The target is a coat protein from Bacteroidota, possibly one domain of it, and the binder is a 63-residue minibinder.

Target sequence: MVRTKGGISKDRINNDPAFVRTRENGSEFGHSANAGKMLRVAVRNMLMNAKDGRVTSRLTQLMGKIKNYDTTSVRGERKVAIGLADDDAKVLLKGFDFNNRALIGSVMFAPFTLDQVTGEIDFASLVTANDISHARGATHVSLQSAFLDLDFASGINAIEYSGKTNLTIDSTVTSATLTPAGVPAGSGNKIYLIMLEFFQEINGVQYSLKNGAYNVLAIVGVDSI

Starting binder sequence: MDDEDERIEKMLKRAESLYENGEPERAYRIVAKIFRMMNYDIDQFSGLSLDRLFDLIKAYLGD

Backbone model:
Amino acid sequence: MVRTKGGISKDRINNDPAFVRTRENGSEFGHSANAGKMLRVAVRNMLMNAKDGRVTSRLTQLMGKIKNYDTTSVRGERKVAIGLADDDAKVLLKGFDFNNRALIGSVMFAPFTLDQVTGEIDFASLVTANDISHARGATHVSLQSAFLDLDFASGINAIEYSGKTNLTIDSTVTSATLTPAGVPAGSGNKIYLIMLEFFQEINGVQYSLKNGAYNVLAIVGVDSI
Amino acid sequence: MDDEDERIEKMLKRAESLYENGEPERAYRIVAKIFRMMNYDIDQFSGLSLDRLFDLIKAYLGD
Repeated sequence: MVRTKGGISKDRINNDPAFVRTRENGSEFGHSANAGKMLRVAVRNMLMNAKDGRVTSRLTQLMGKIKNYDTTSVRGERKVAIGLADDDAKVLLKGFDFNNRALIGSVMFAPFTLDQVTGEIDFASLVTANDISHARGATHVSLQSAFLDLDFASGINAIEYSGKTNLTIDSTVTSATLTPAGVPAGSGNKIYLIMLEFFQEINGVQYSLKNGAYNVLAIVGVDSI
Repeated sequence: MDDEDERIEKMLKRAESLYENGEPERAYRIVAKIFRMMNYDIDQFSGLSLDRLFDLIKAYLGD
């Protein structure tokens, strides 16, 4: 039988006990999509220059995995906010790359520290030409951090950014300290991000390399994880 | 909105128009394609009405 209708009638589908599992799946899909939206909205300023064309679907699927850590709600009503109390769910969120063309683990090889009280990220020793994988033509890289509080139950968020540290791509030994402007307000999840943007300088003006195709935006910490 | 999300939005509007004009089978084929683009198995939603499937896609798009 070809399933061309997606359902027969609204009254039958909505009220038929045989479709309980289908209604549960629909509810949790909608919830997962909304949770992904909350995160994209919260980091919109960074995201517009460091994303791939499938970030919406990848986040929706990630949130679907995270809500599965909610063991207290009935099926169909599992929540990302409740699932994120589990440290394993926090590990799933930590390490998410908003741009699959530029994974932080494949781009940034310098060690860094994260102060989870202040959100400060410190690269104590950095040689950009050696420690940062970059596309041909890149002459400069900008580093920025963000410290986000996001309540996945309400969508309320606050975010604090560091300044952008612009570095020449060369063999100079340097350092970079990325200090958010403050601690974000709220009692949601604390989420820590790093962004790398690549530029080509021509006649003293820096232009985004390939419209940001190789820019990095990644979550590097979630709460105490 | 991503380029893929913009394409999905156009496809959803076409599917809604087909549904409103009495062509639900054509609308469903577009919806099935949308779910494949979102990397979801539409069979986990089998039995939902087209109206409900439209609502899921709108939630995905952030509407």

The structures and the changes in binding described here are all a computational model's predictions; none of them has been observed in an experiment.

The first mutant has histidine in place of Tyr19 and alanine in place of Ser46. Binder Tyr19, on helix 1, has no steady contact with the target. Ser46 sits in the loop before helix 3, where its backbone hydrogen-bonds to target Thr22. The pair is predicted to bind better than the parent sequence. Ala46 keeps the backbone bond and His19 still touches nothing, so the contacts don't explain the gain. They do show that the bond at 46 doesn't need serine's side chain. Both changes carry forward.

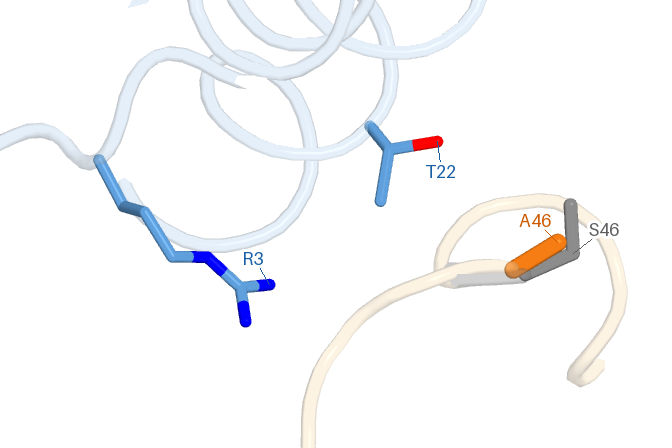
Alanine (orange) in place of binder Ser46 (gray), with target residues Arg3 and Thr22 in blue. Throughout, dashed lines are the polar contacts of just the one model drawn; some don't hold up in repeat predictions, and the text doesn't count them.

Next come glutamate in place of Met37, glutamate in place of Arg52 and lysine in place of Leu56. Met37, on helix 2, makes a backbone hydrogen bond to target Arg54; Arg52, on helix 3, has no steady contact; Leu56, also on helix 3, packs against target Gly26 and Phe29. This mutant is predicted to bind far worse, and the model can't place it reliably on the target. Putting a charge where leucine met Phe29 may contribute, but three changes came together and none can be singled out. The parent sequence stays.

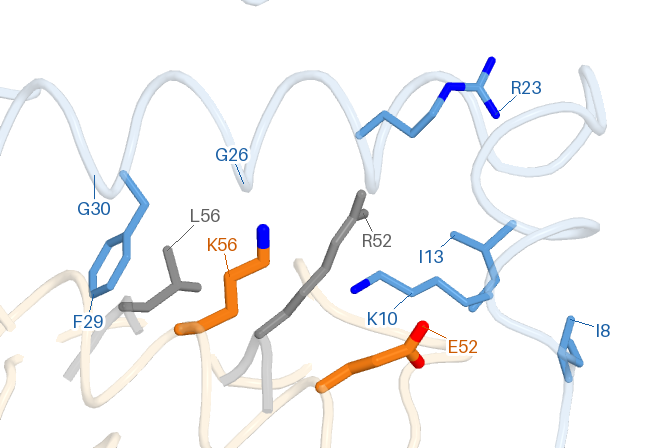
Lysine in place of binder Leu56 and glutamate in place of Arg52, with target residues including Ile13, Gly26 and Phe29.

Another mutant carries aspartate in place of Asn39, histidine in place of Tyr40 and glutamate in place of Gly62. In the loop after helix 2, Asn39 hydrogen-bonds to target Arg54 and, through its backbone, to Gln61, while Tyr40 packs on Phe29, Thr60 and Gln61. Gly62, near the C-terminus, gives a backbone hydrogen bond to Lys37. Binding is predicted to diminish greatly, with no dependable placement to read contacts from. The parent sequence is kept, and the trial can't say which change does the harm.

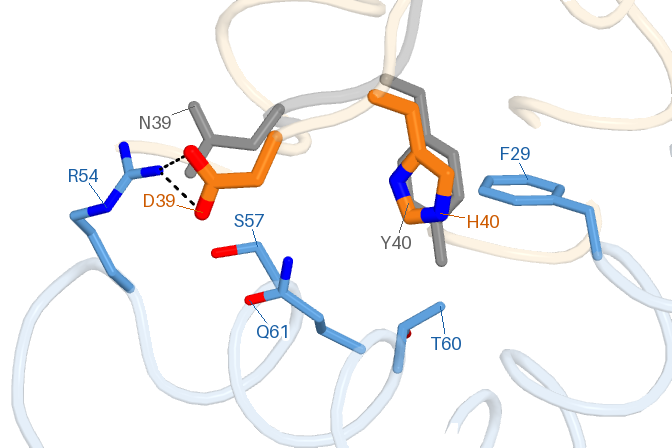
Aspartate in place of binder Asn39 and histidine in place of Tyr40, with target residues Phe29, Arg54, Ser57, Thr60 and Gln61.

The same loop is altered again with proline in place of Asn39 and serine in place of Tyr40, alongside lysine in place of Glu4. Glu4, on helix 1, lies only lightly against target Gly53 and Arg54 at this stage; Asn39 and Tyr40 have the contacts just described. The model expects far worse binding and again loses a trustworthy arrangement. Lysine would set a positive charge near positive Arg54, and serine is much smaller than tyrosine, so either could plausibly hurt, but their shares are unknown. Nothing carries forward.

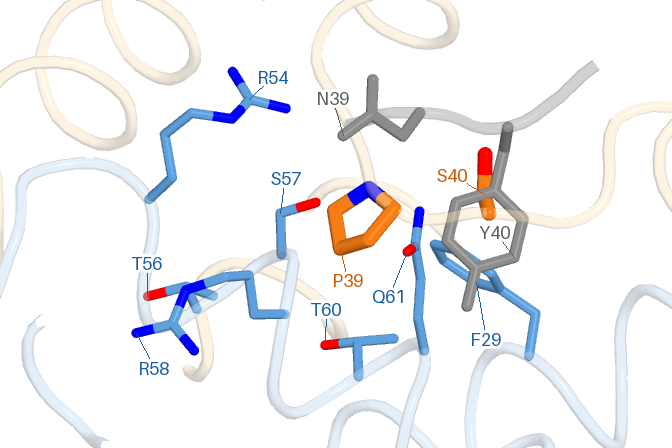
Proline in place of binder Asn39 and serine in place of Tyr40, laid onto the earlier design's pose, with target residues including Phe29, Arg54 and Gln61.

A single change follows: phenylalanine in place of Met38. At the end of helix 2, Met38 packs on target Phe29 and makes backbone hydrogen bonds to Ser57 and Gln61. This mutant is predicted to bind far worse than the parent sequence, with no reliable interface. Here the change itself is responsible. Both residues are nonpolar, so a likely reason is that the bulkier aromatic ring fits poorly. Met38 stays.

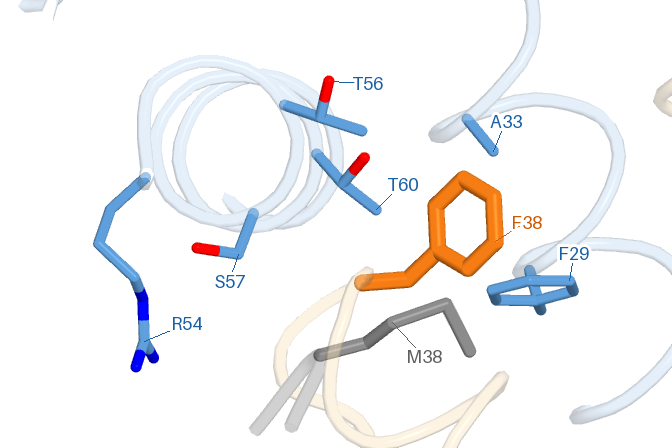
Phenylalanine in place of binder Met38, with target residues including Phe29, Ser57 and Thr60.

Now phenylalanine in place of Tyr40 is paired with glutamine in place of Phe45. Tyr40 packs on target Phe29, Thr60 and Gln61; Phe45, further along the same loop, packs on Asn25, Gly26 and Phe29. The pair is predicted to diminish binding severely, and the model settles on no clear placement. Glutamine gives up an aromatic, nonpolar side chain beside Phe29, which may matter more than tyrosine's lost hydroxyl, though the trial doesn't separate them. The parent sequence is unchanged.

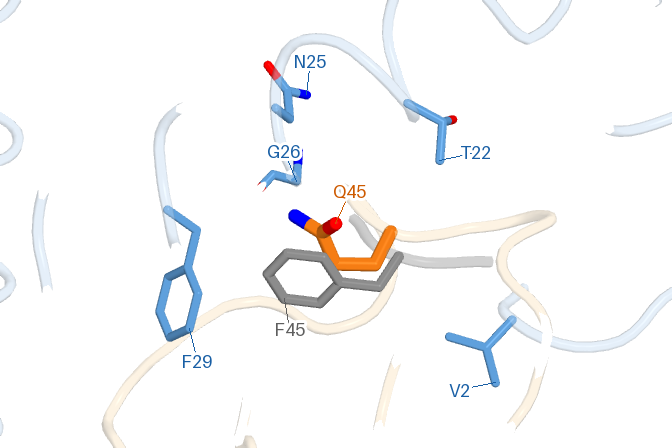
Glutamine in place of binder Phe45, with target residues Val2, Thr22, Asn25, Gly26 and Phe29.

Serine in place of Ala59 is tested alone. Ala59 is on helix 3, lightly touching target Gly30 and Ala33. Predicted binding is worse, though not drastically so. Ser59 has the same light contacts, so they don't account for the drop; a polar hydroxyl beside small nonpolar neighbors is one possible cause. Ala59 remains.

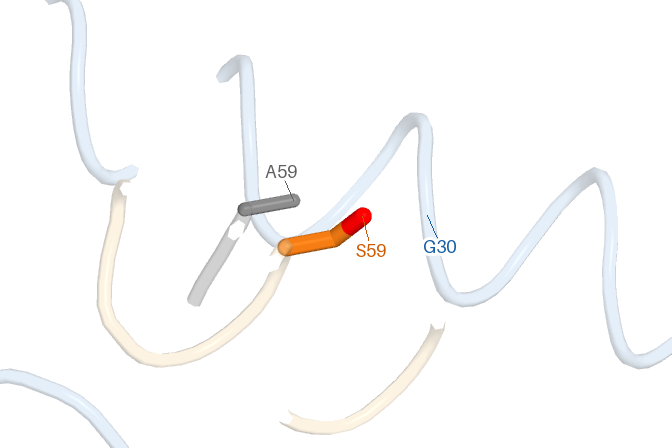
Serine in place of binder Ala59, with target residue Gly30.

Histidine in place of Tyr60 is also a lone change. Near the end of helix 3, Tyr60 packs on target Phe29, Thr56, Ser57 and Thr60, and its side chain hydrogen-bonds to the backbone of Ser57. The mutant is predicted to bind far better than the parent sequence. His60 keeps all the packing and hydrogen-bonds to Ser57 and Thr60. Elsewhere, Glu4 gains hydrogen bonds to Gly53 and Ser57 and packs on Arg54, while Asp2 loses its packing on Gly53. A smaller ring than tyrosine's probably suits this spot. His60 joins the parent sequence.

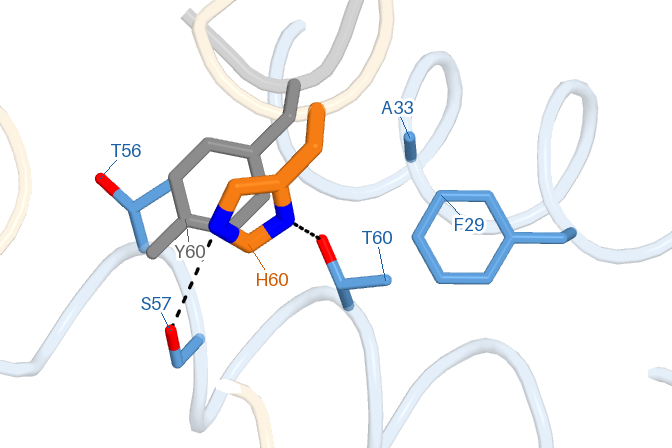
Histidine in place of binder Tyr60, with target residues Phe29, Ala33, Thr56, Ser57 and Thr60.

Two neighbors in the loop change next: phenylalanine in place of Gln44 and proline in place of Phe45. Gln44 makes a backbone hydrogen bond to target Asn25, and Phe45 packs on Asn25, Gly26 and Phe29. Binding is predicted to be far worse. Phe44 packs on Gly26, but the bond to Asn25 is gone and Pro45 has no steady contact. New contacts from binder Ser49 and Asp51 to target Lys10 don't make up for it. Losing the aromatic packing at 45 is a reasonable suspect, though the changes are coupled. Neither is kept.

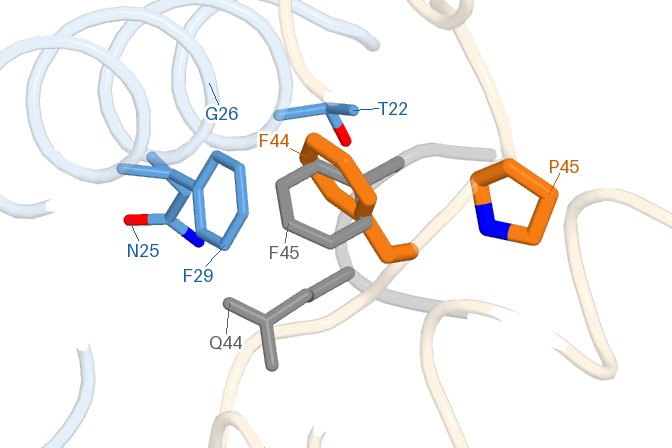
Phenylalanine in place of binder Gln44 and proline in place of Phe45, with target residues Thr22, Asn25, Gly26 and Phe29.

Asparagine in place of Leu56 tests that helix 3 position by itself. Leu56 packs on target Gly26 and Phe29. This mutant, too, is predicted to bind far worse than the parent sequence. Asn56 still packs on Phe29 and its side chain hydrogen-bonds to the backbone of Gly26, while His60 loses its packing on Thr60. The likely lesson is that a polar side chain can't replace leucine's nonpolar bulk here, even with a new hydrogen bond. Leu56 stays.

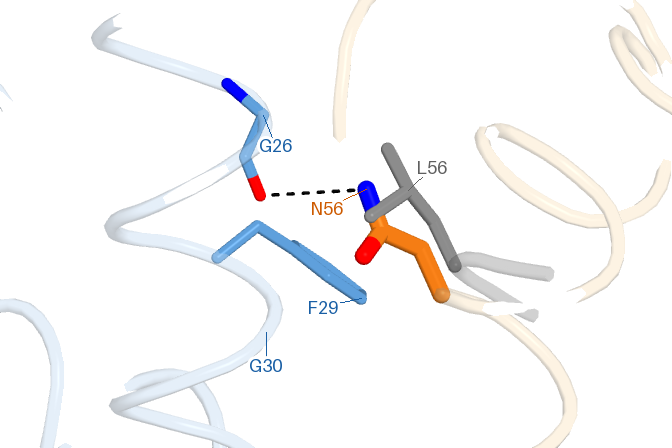
Asparagine in place of binder Leu56, with target residues Gly26, Phe29 and Gly30.

On helix 2, serine takes the place of Pro24 and arginine the place of Lys33. Pro24 packs on target Lys5; Lys33 has no steady contact. Predicted binding is essentially unchanged. Ser24 loses the touch on Lys5 and Arg33 gains nothing, which suggests that the Lys5 contact contributes little. The parent sequence keeps Pro24 and Lys33.

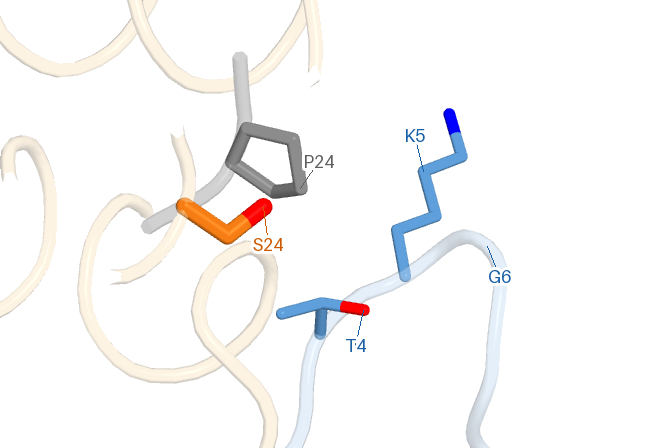
Serine in place of binder Pro24, with target residues Thr4, Lys5 and Gly6.

Another triple has glycine in place of Asn39, phenylalanine in place of Ile42 and isoleucine in place of Ala59. By now Asn39 only grazes target Arg54 and Gln61, Ile42 in the same loop has no steady contact, and Ala59 lightly touches Ala33. The mutant is predicted to bind better. Gly39 makes a backbone hydrogen bond to Gln61, Ile59 packs on Gly30 and Asn34, and Gln44 now packs on Asn25; Phe42 touches nothing steadily. Isoleucine's larger nonpolar surface may help, but the gain belongs to the trio. All three changes carry forward.

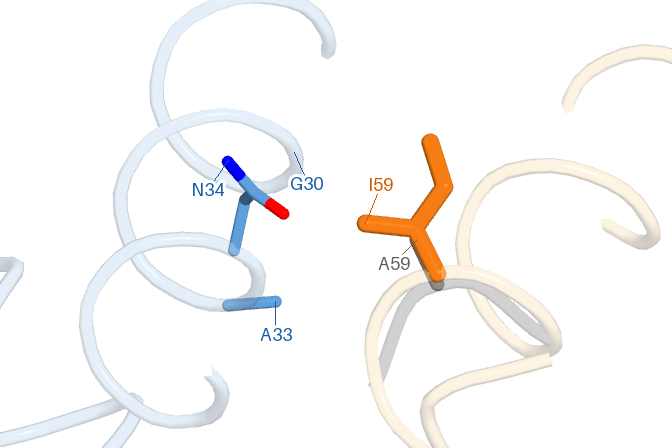
Isoleucine in place of binder Ala59, with target residues Gly30, Ala33 and Asn34.

Isoleucine in place of Met38 is combined with phenylalanine in place of His60. Met38 packs on target Phe29; His60 packs on Phe29, Thr56, Ser57 and Thr60 and hydrogen-bonds to Ser57 and Thr60. The pair is predicted to bind about as well as the parent sequence. Ile38 packs on Phe29 and Ser57 and adds a backbone hydrogen bond to Gln61, while Gly39 loses its own. Phe60 keeps the packing without the hydrogen bonds. Shared packing may explain the tie, though opposing effects could also cancel. The parent sequence stays.

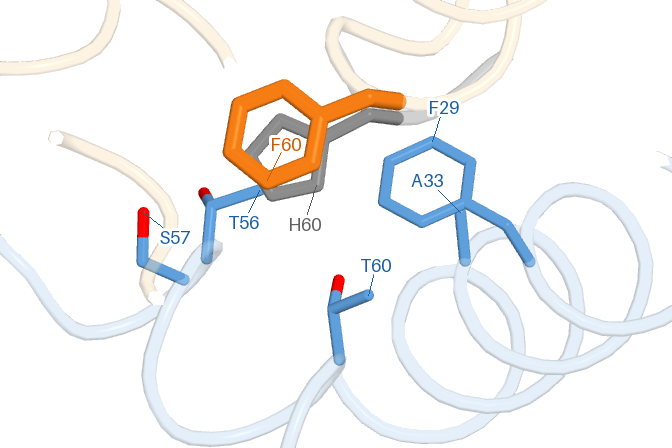
Phenylalanine in place of binder His60, with target residues Phe29, Ala33, Thr56, Ser57 and Thr60.

Lysine in place of Leu56 now appears alone, replacing the side chain that packs on target Gly26 and Phe29. Binding is predicted to diminish greatly. Yet Lys56 still packs on both and hydrogen-bonds to the backbone of Gly26. Asp2 gains contacts with Gly53 and Val55, Asp51 forms a salt bridge with Lys10, and Gly39 loses its bond to Gln61. More contacts don't mean better binding here; a likely cost is placing a charged group in a nonpolar patch. Leu56 is retained.

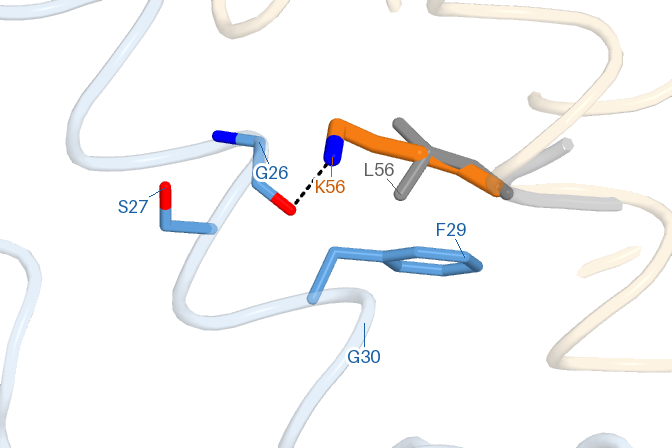
Lysine in place of binder Leu56, with target residues Gly26, Ser27, Phe29 and Gly30.

Aspartate in place of Glu4 comes with arginine in place of Leu56. Glu4 has a salt bridge with target Arg54, packs on it, and hydrogen-bonds to Gly53 and Ser57; Leu56 has its usual packing. This mutant is predicted to bind far worse, without a dependable interface. Aspartate keeps the charge but is shorter, and arginine puts a charge at 56; the trial can't divide the blame. Neither change is adopted.

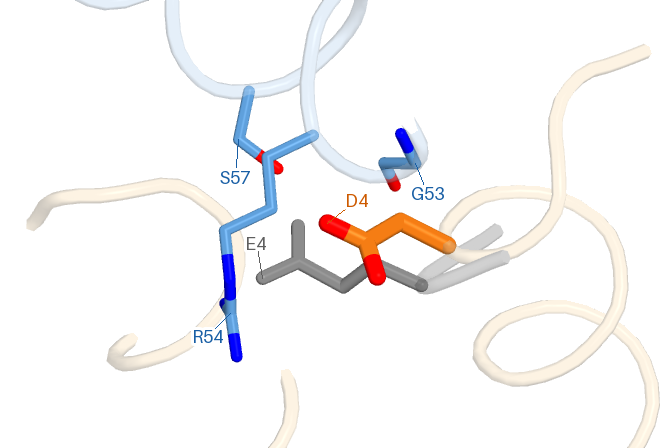
Aspartate in place of binder Glu4, with target residues Gly53, Arg54 and Ser57.

Asparagine in place of His19, glutamine in place of Phe45 and glutamine in place of Gly62 form the next mutant. His19 has no steady contact, Phe45 packs on target Asn25, Gly26 and Phe29, and Gly62 makes a backbone hydrogen bond to Lys37. Predicted binding is far worse, and the model finds no convincing placement. Loss of the aromatic ring at 45 could contribute, but isn't isolated. The parent sequence stands.

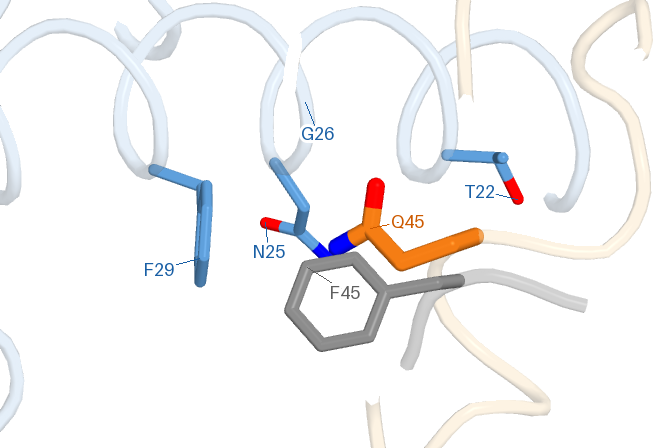
Glutamine in place of binder Phe45, with target residues Thr22, Asn25, Gly26 and Phe29.

Finally, threonine in place of Asp2 joins isoleucine in place of Met38 and phenylalanine in place of His60. Asp2, near the N-terminus, only brushes target Gly53; Met38 and His60 have the contacts already given. The model predicts no real difference in binding. Thr2 packs on Gly53 and its side chain hydrogen-bonds to that residue's backbone, Ile38 and Phe60 behave as before, and Gly39 again loses its bond to Gln61. The added contact at Gly53 brings no visible benefit. None of the three is carried forward.

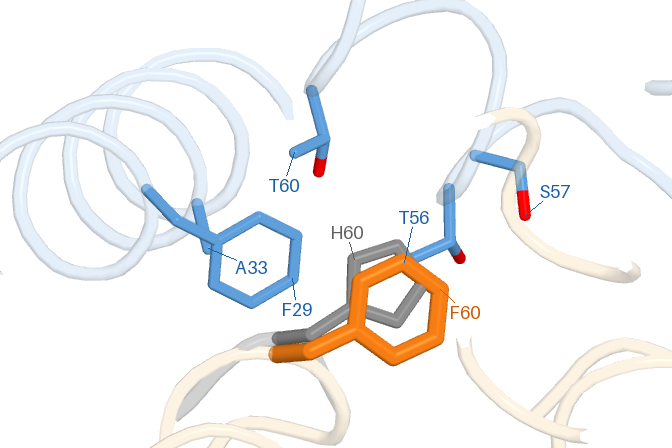
Phenylalanine in place of binder His60, with target residues Phe29, Ala33, Thr56, Ser57 and Thr60.

The best design is therefore the parent sequence with His19, Gly39, Phe42, Ala46, Ile59 and His60, predicted to bind far better than the starting binder.

Best binder sequence: MDDEDERIEKMLKRAESLHENGEPERAYRIVAKIFRMMGYDFDQFAGLSLDRLFDLIKIHLGD

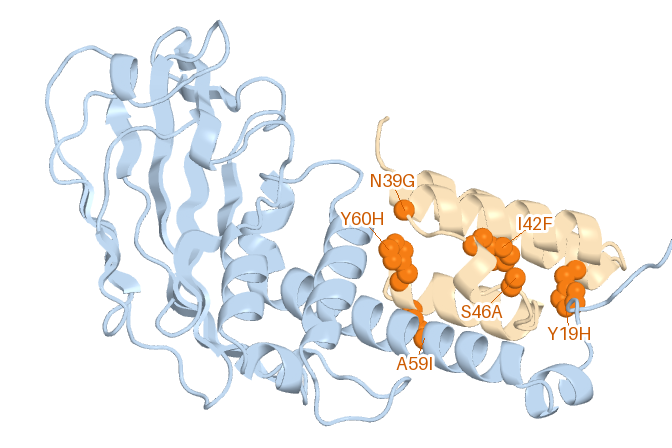
The whole complex, with the target in pale blue, the binder in pale orange and the side chains that differ from the start as orange spheres.

What does this target want? Above all, the predictions favor a snug, largely nonpolar surface around target Phe29. Keep leucine at binder position 56: asparagine and lysine each fail there alone. Keep phenylalanine at 45 and tyrosine at 40, more tentatively, since their replacements failed only in combinations. At 38, use methionine; isoleucine looks tolerable in combination, but phenylalanine doesn't. At 60, a ring smaller than tyrosine's is favored, with histidine the clearest choice and phenylalanine comparable when paired with Ile38. At 59, isoleucine belongs to a winning trio, while serine alone is worse.

Around the edge, glutamate at 4 suits positive Arg54; lysine and aspartate there appear only in failed combinations. The backbone bonds from 44, 46 and 62 to Asn25, Thr22 and Lys37 are worth preserving. Alanine is fine at 46, and glycine is the safe choice at 62. Glycine also works at 39 within the winning trio, whereas aspartate and proline appear only in losing sets. Avoid polar or charged side chains at 56, and don't judge a change by how many contacts it adds.